Researcher: The target is an iron chaperone from Bacteroidota, with this sequence: MNKTYKTIDEYIDLQEPRVRSVLERVRKAISKAAPNATETISYAMPTFKYYGYLVHFAVFKNHIGLYPSPDVIVAFEEELKEYKTSKKAVQFLLHKPIPYDLIANITKFRVKQNYDKAKKI

The starting nanobody, numbered sequentially along its chain, is: QVQLVESGGGLVQAGGSLRLSCAASGFAFDLYVMAWYRQAPGKEREWVAAISSDGDITKYADSVKGRFTISRDNAKNTVYLQMNSLKPEDTAVYYCYVGPALKYWGQGTQVTVSA

The two are predicted to dock like this:
């Protein structure tokens, strides 16, 4: 209950092998788009931080969930129209191609948001 | 050097139970995720279960959920697989695995489930 994954490495290592390469590719797309972000676990999910929370992601039985912020869901509405979304999240089905370039672009958007907010006094 | 030695395999009738053990040495066992895999004749090796380094988180393949339980005893450097309600399709060589940093496999133990 109050136990959780210690690292993104542990999170991925505990998943079945068939999803590990997808998880590493999502992780890589985010880390390349946010080279100054740090990795952690929050909400029992892989998390990147850069001047606060940046993005979270997780694997589920049939999809990857990306949790980039409500602002992203609104700002990327056209790019996300083919995916199932909520106010805070988007789902990418595991049996379909995962849009790593879109994940990277979403991450870059979040990097700029967090940077601009942190630099305003 | 890393060693993983599986034991506890054998012949059992469908519906029966077996408990597999994997004795580990040559690495800091309590720092690593441990897993069980199996390989049936003519098939690819498939993942069965994994357990976190401290034992708090376990994961299972859908085909074994509710029937198999992975556990570990870090004081004894041993990981276990309790297999209940065994089916003929569980027949395989079962391998203990530590990875992905070490990527070391045990030699395997045969489990045969007769109809």
């Amino acid at each position: 209950m109050n136990k959780t994954y210690k690292t993104i490495d542990e999170y991925i290592d505990l998943q079945e092998p068939r999803v590990r390469s997808v998880l590493e590719r999502v992780r890589k797309a985010i880390s390349k788009a946010a080279p100054n972000a740090t990795e952690t676990i929050s909400y029992a999910m892989p998390t990147f931080k850069y001047y606060g929370y940046l993005v979270h992601f997780a694997v589920f039985k049939n999809h990857i969930g990306l949790y980039p912020s409500p602002d992203v869901i609104v700002a990327f509405e056209e790019e996300l129209k083919e995916y199932k979304t909520s106010k805070k999240a988007v789902q990418f089905l595991l049996h379909k191609p995962i849009p790593y370039d879109l994940i990277a672009n979403i991450t870059k958007f979040r990097v700029k948001q967090n940077y601009d907010k942190a630099k305003k006094i | 050097q890393v060693q993983l030695v599986e034991s506890g395999g054998g012949l059992v009738q469908a519906g029966g139970s077996l408990r597999l053990s994997c004795a580990a040495s040559g690495f800091a066992f309590d720092l690593y995720v441990m897993a069980w895999y199996r390989q049936a004749p003519g098939k690819e090796r498939e993942w069965v279960a994994a357990i976190s380094s401290d034992g708090d988180i376990t994961k299972y393949a859908d085909s074994v959920k509710g029937r198999f339980t992975i556990s570990r005893d870090n004081a004894k450097n041993t990981v276990y697989l309790q297999m209940n309600s065994l089916k003929p399709e569980d027949t395989a060589v079962y391998y203990c695995y530590v990875g992905p940093a070490l990527k070391y496999w045990g030699q395997g133990t045969q489990v045969t489930v007769s109809a």

Modeller: All structures and outcomes here are computed predictions, not measurements.

Researcher: What does Asp54Ser + Gly99Asn do to the nanobody?

Modeller: Asp54, in CDR2, forms a salt bridge with the target's Lys6, while Gly99, in CDR3, only grazes the target's Asp13. The variant ranks far lower than the starting design. No reliable binding pose emerges, so there are no new contacts to interpret. Losing the charge pair may matter, but the replacements cannot be judged separately.

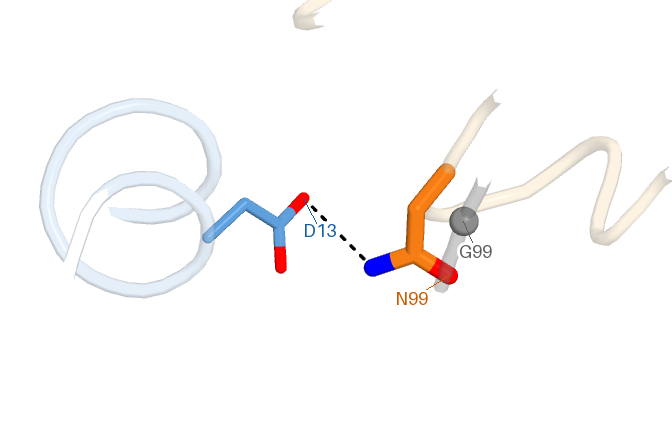
Gly99Asn beside Asp13, with the old side chain in gray, the new one in orange and target residues in blue. Each close-up shows one of several predicted models, with close polar atoms joined by dashes; only those that persist from model to model count as bonds in the text.

Researcher: And Asp54Glu + Gly99Tyr, again from the starting design?

Modeller: The same contacts with the target's Lys6 and Asp13 are involved. Predicted affinity decreases sharply, and the binder's placement is again uncertain. Glutamate retains the negative charge, so keeping an acid at 54 is not enough to protect this combination.

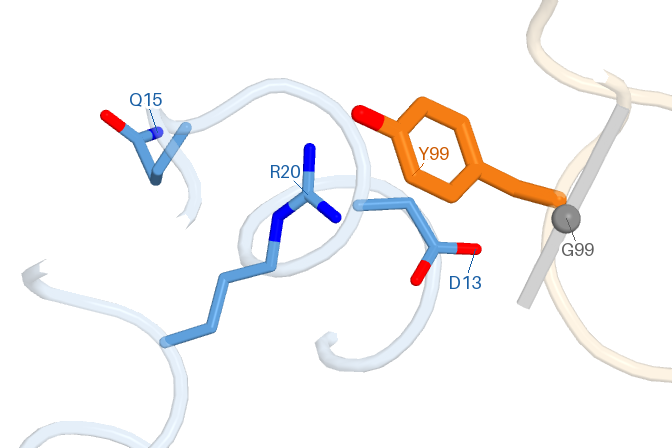
Gly99Tyr near the target's Asp13, Gln15 and Arg20, with the variant laid onto the earlier design's pose.

Researcher: How about Ser52Thr + Gly99Ala?

Modeller: Ser52, in CDR2, rests against the target's Leu14, and Gly99 sits at the edge of Asp13. This variant scores far below the start, with no dependable pose. Each replacement adds just a methyl group. Threonine's branch might crowd Leu14, though that is a guess, and the starting design remains the current lead.

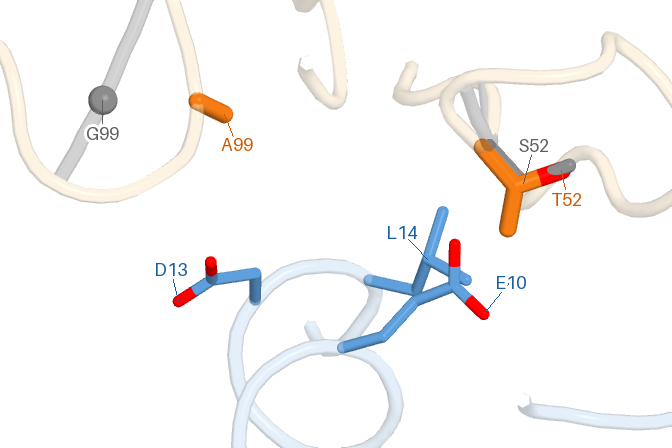
Ser52Thr and Gly99Ala near the target's Glu10, Asp13 and Leu14, with the variant laid onto the earlier design's pose.

Researcher: What happens with Asp54Trp + Gly99Ser?

Modeller: Here too the old residues provide the salt bridge to Lys6 and the faint contact with Asp13. The modelled interface is about as good as before, so the lead stays. Trp54 lies against the target's Lys6, the binder's Ser53 gains a hydrogen bond to that lysine, and Ser99 still only grazes Asp13. The new contacts plausibly make up for the salt bridge. Neither Asp54 nor Gly99 appears indispensable.

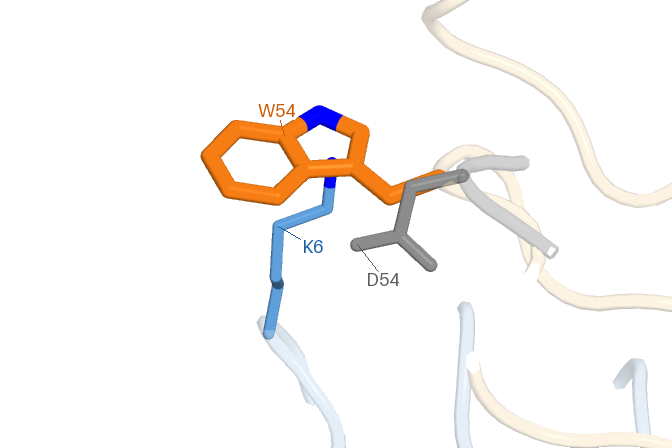
Asp54Trp beside the target's Lys6.

Researcher: What about Ala50Met on its own?

Modeller: Ala50, in CDR2, nestles against the target's Leu14. The modelled interface deteriorates severely, and no trustworthy pose is found. Methionine is hydrophobic, as a leucine's neighbour might be expected to be, but it is much longer than alanine. I infer that there is little spare room here.

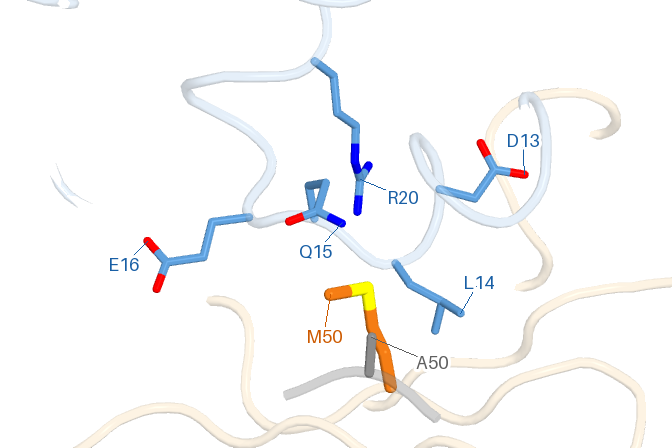
Ala50Met among the target's Asp13, Leu14, Gln15, Glu16 and Arg20.

Researcher: And Ser53Thr?

Modeller: Ser53, in CDR2, hydrogen-bonds to Glu10 on the target's helix. Predicted affinity increases greatly, making this variant the current lead. Thr53 keeps that interaction and adds a backbone hydrogen bond with Glu10. Threonine preserves the hydroxyl, a good partner for a carboxylate, and its branched side chain may help settle the loop against the helix.

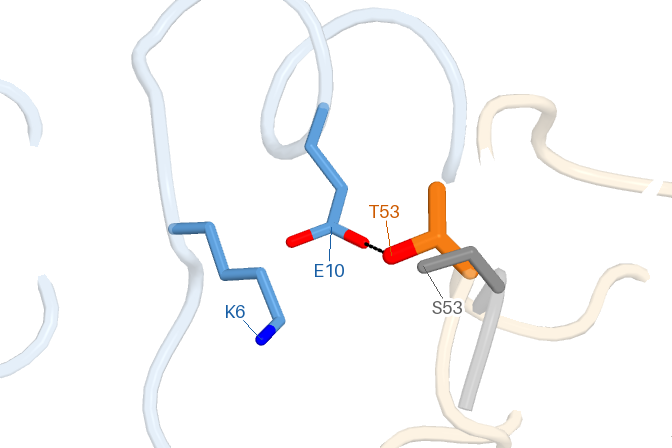
Ser53Thr with the target's Lys6 and Glu10.

Researcher: With Thr53 in place, what does Asp56Glu + Pro100Ser do?

Modeller: Asp56, in CDR2, just brushes the target's Lys3, and Pro100, in CDR3, leans on its Asp13. The variant ranks higher and becomes the current lead, carrying both replacements forward. Yet Glu56 has no stable contact with the target, and Ser100 touches Asp13 only lightly. The contacts do not explain the gain. Removing proline could let CDR3 relax, but neither replacement can take the credit alone.

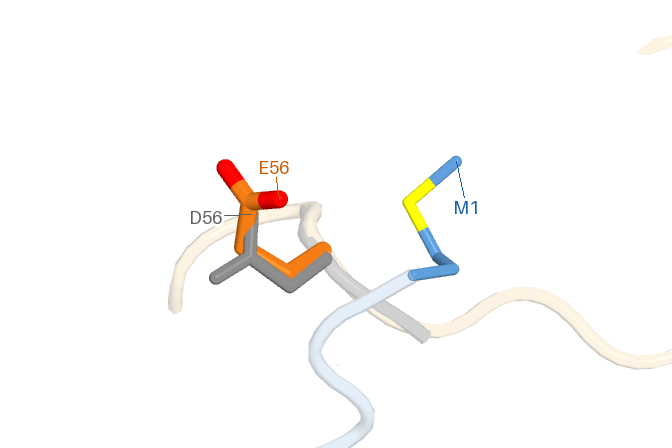
Asp56Glu with the target's Met1.

Researcher: What if that serine changes, with Ser100Asn?

Modeller: Ser100 has only its light contact with the target's Asp13. The variant scores level with the current lead and is not kept. Asn100 skims both Asp9 and Asp13, and elsewhere the binder's Asp62 gains a salt bridge with the target's Lys61. That brings no net benefit, and position 100 seems to accept either small polar residue.

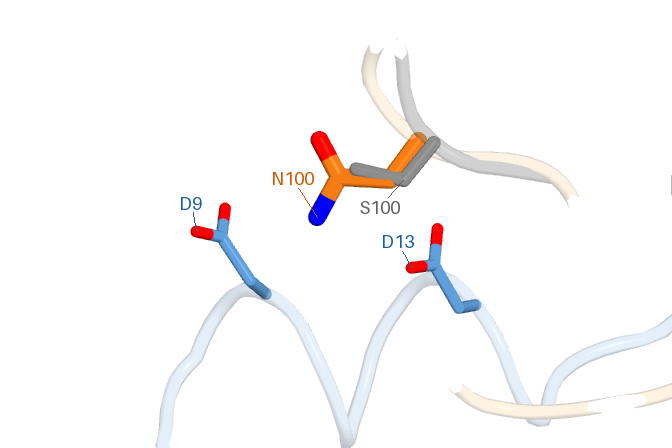
Ser100Asn near the target's Asp9 and Asp13.

Researcher: How does Ile51Ser + Ser52Lys fare?

Modeller: Ile51, in CDR2, hardly reaches the target's Leu14, whereas Ser52 now sits against both Glu10 and Leu14. Predicted affinity decreases steeply, and the pose becomes unreliable. A lysine near Glu10 sounds attractive, but its long chain may not fit the space serine occupies. The loss of isoleucine could also contribute.

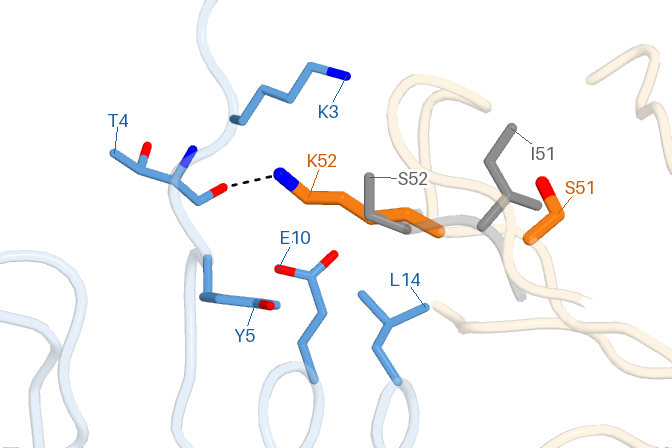
Ser52Lys and Ile51Ser near the target's Lys3, Thr4, Tyr5, Glu10 and Leu14.

Researcher: And Lys59Arg + Ser100Asn?

Modeller: Lys59, in CDR2, hydrogen-bonds to the target's Tyr5 and lies along Leu14, while Ser100 brushes Asp13. The ranking is essentially unchanged, and the current lead stands. Arg59 keeps the Leu14 contact without the bond to Tyr5, and Asn100 again skims Asp9 and Asp13. Since Ser100Asn alone is neutral, that hydrogen bond looks dispensable, at least with a long side chain still covering Leu14.

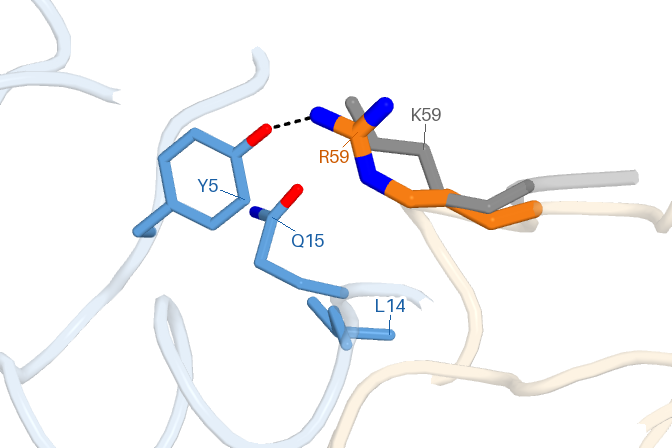
Lys59Arg near the target's Tyr5, Leu14 and Gln15.

Researcher: What comes of Ser52Tyr + Ile57Trp?

Modeller: Ser52 contacts the target's Glu10 and Leu14, and Ile57, also in CDR2, fits against Thr4, Tyr5 and Leu14. The variant ranks far below the current lead and has no credible pose. Bringing large rings to both positions probably overfills the space around Leu14. Threonine, lysine and tyrosine at 52 all accompany heavy losses, although always alongside another replacement.

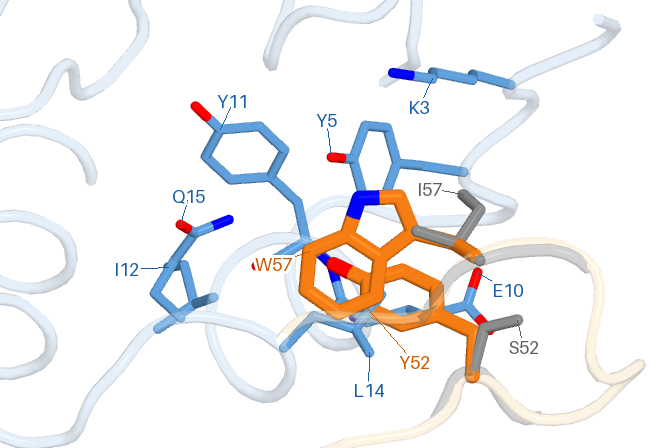
Ser52Tyr and Ile57Trp near the target's Lys3, Tyr5, Glu10 and Leu14, with the variant laid onto the earlier design's pose.

Researcher: What about Ile51Glu + Thr53Ser?

Modeller: Ile51 is at the fringe of the target's Leu14, and Thr53 hydrogen-bonds to Glu10 through both backbone and side chain. The modelled interface deteriorates, so the lead is retained. Glu51 still grazes Leu14, Ser53 keeps the bonds to Glu10, and the binder's Ser100 even gains hydrogen bonds to Asp13. The contacts do not account for the drop. It agrees with the earlier preference for threonine over serine, suggesting that hydrogen bonding is not the whole story at 53, but the charge at 51 may also carry a cost.

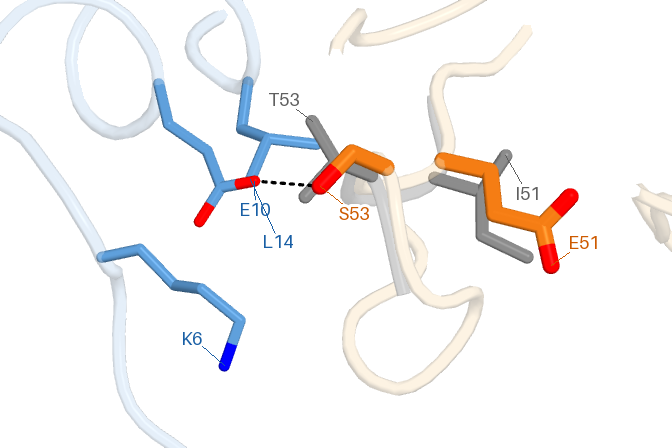
Thr53Ser and Ile51Glu with the target's Lys6, Glu10 and Leu14.

Researcher: And Leu31Lys + Thr53Tyr?

Modeller: Leu31, in CDR1, makes no lasting contact with the target, while Thr53 has its hydrogen bonds to Glu10. This variant scores above the current lead and replaces it, so both changes are kept. Tyr53 preserves the backbone bond with Glu10, lies against Lys6 and Glu10, and hydrogen-bonds to Thr7. The binder's Ser100 also gains a backbone hydrogen bond with Asp13. Lys31 stays out of steady contact, which makes tyrosine the likelier contributor, though this pair cannot prove it. Its ring can cover the carbon chains of lysine and glutamate while its hydroxyl reaches a polar partner.

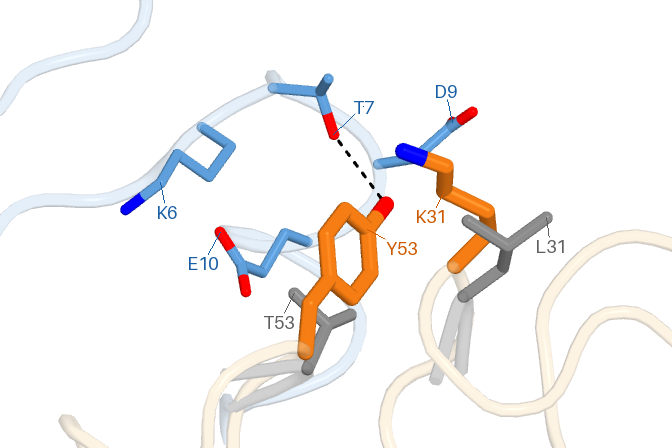
Thr53Tyr and Leu31Lys with the target's Lys6, Thr7, Asp9 and Glu10.

Researcher: From there, what does Tyr53Gly do?

Modeller: Tyr53 engages the target's Lys6, Thr7 and Glu10. Predicted affinity decreases, and tyrosine stays. Gly53 manages only a faint touch on Glu10, and a new contact between the binder's Glu56 and the target's Lys3 does not compensate. Without a side chain, the position offers no packing surface, and the loop may be looser too.

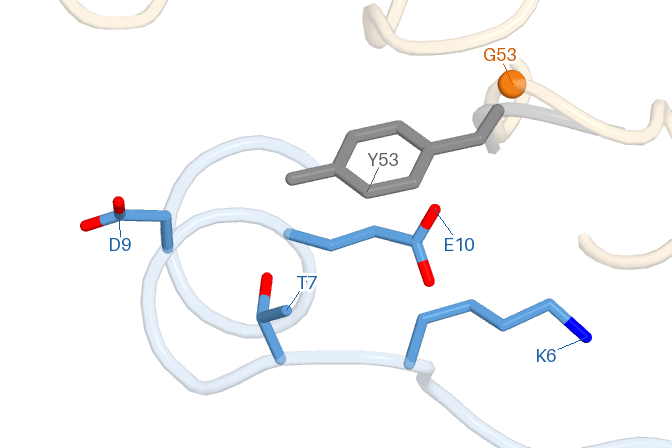
Tyr53Gly near the target's Lys6, Thr7, Asp9 and Glu10.

Researcher: And Tyr53Lys?

Modeller: This replaces the same ring against Lys6 and Glu10, along with the hydroxyl bonded to Thr7. The variant ranks lower than the current lead. Lys53 touches Glu10 and retains the backbone bond, but forms no salt bridge. Elsewhere, the binder's Tyr37 loses its hydrogen bond to Arg20, Ser52 its contact with Glu10, and Ser100 its backbone bond with Asp13. Shape seems more useful here than a positive charge, which would also sit near the target's Lys6.

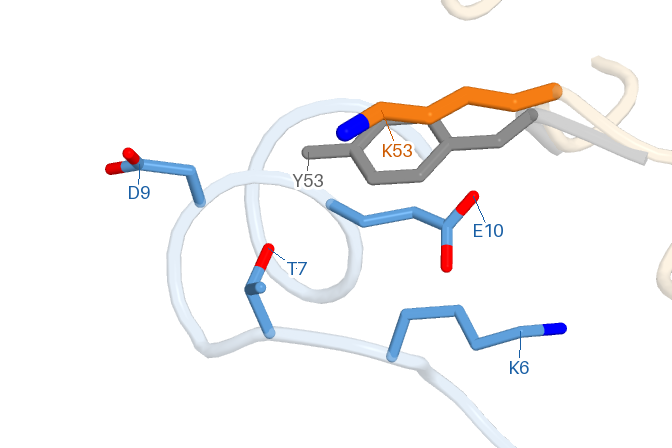
Tyr53Lys near the target's Lys6, Thr7, Asp9 and Glu10.

Researcher: How does Ile51Val compare?

Modeller: Ile51 has only marginal contact with the target's Leu14. Predicted affinity holds about steady, and the lead is unchanged. Val51 is just as peripheral. Both residues are branched and hydrophobic, so they may support the binder's own fold equally well. That would fit the losses in variants with serine or glutamate here, although those carry other replacements.

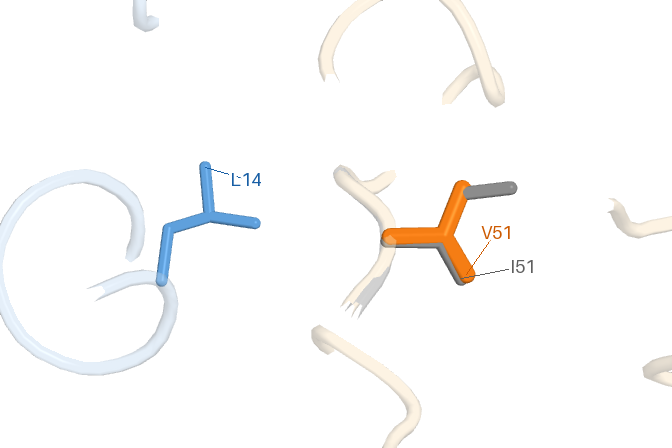
Ile51Val beside the target's Leu14.

Researcher: What happens with Ala50Phe + Tyr53Pro?

Modeller: Ala50 sits against the target's Leu14, and Tyr53 spans Lys6, Thr7 and Glu10. The modelled interface deteriorates badly. Phe50 reaches Leu14, Pro17 and Arg20, while Pro53 merely rests on Glu10. The binder also loses Tyr37's hydrogen bond to Arg20, Ser52's contact with Glu10 and Lys59's contact with Leu14. Phenylalanine may wedge the surfaces apart, consistent with the methionine result, and proline has neither a hydroxyl nor a backbone NH to donate. Either could be responsible.

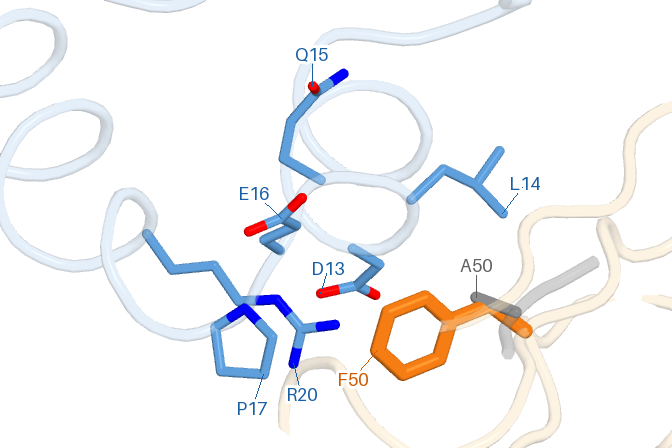
Ala50Phe among the target's Asp13, Leu14, Gln15, Glu16, Pro17 and Arg20.

Researcher: And Gly99Leu?

Modeller: Gly99 still only grazes the target's Asp13. The variant ranks on a par with the current lead and is not adopted. Leu99 makes fuller contact with Asp13, but a hydrophobic side chain probably gains little against a carboxylate. Since leucine is tolerated in this background, size at 99 is a doubtful explanation for the early losses.

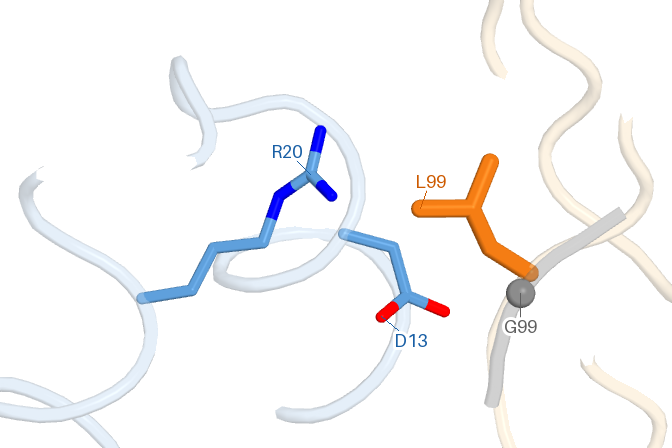
Gly99Leu near the target's Asp13 and Arg20.

Researcher: Which design is best overall?

Modeller: It is the one carrying Leu31Lys + Ser53Tyr + Asp56Glu + Pro100Ser relative to the start. It ranks far higher than the starting design, and its interface is predicted with confidence. Its sequence is: QVQLVESGGGLVQAGGSLRLSCAASGFAFDKYVMAWYRQAPGKEREWVAAISYDGEITKYADSVKGRFTISRDNAKNTVYLQMNSLKPEDTAVYYCYVGSALKYWGQGTQVTVSA

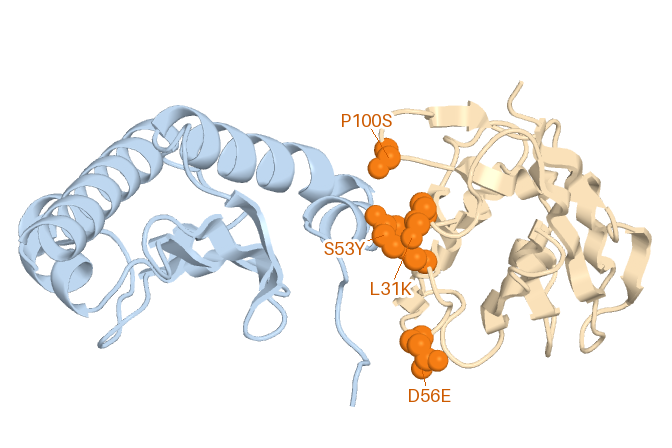
The whole final complex, with the target in pale blue, the binder in pale orange and side chains that differ from the start as orange spheres.

Researcher: So what does this target want from a binder?

Modeller: The predictions favor a close fit around the target's Leu14, supplied by the binder's Val33, Ala50, Ser52, Ile57 and Lys59. They favor small residues at 50 and probably 52, with isoleucine at 57 and a long side chain, lysine or arginine, at 59. In the framework, Trp47 covers the target's Glu16 and Pro17, while Tyr37 meets Pro17 and hydrogen-bonds to Arg20, though neither is varied here.

Position 53 offers the clearest gain. The preferred side chains combine a hydroxyl with some packing surface: threonine, or tyrosine in the best design, where it engages the target's Lys6, Thr7 and Glu10. Beside it, Asp54 pairs with Lys6, although tryptophan can stand in when accompanied by Ser99. Small polar residues suit 100, facing Asp13, and isoleucine or valine suits 51.

The predictions argue against bulk at 50 and against glycine or lysine at 53. Less certainly, because the evidence comes from paired replacements, they disfavor larger residues at 52 and 57, polar ones at 51 and proline at 53.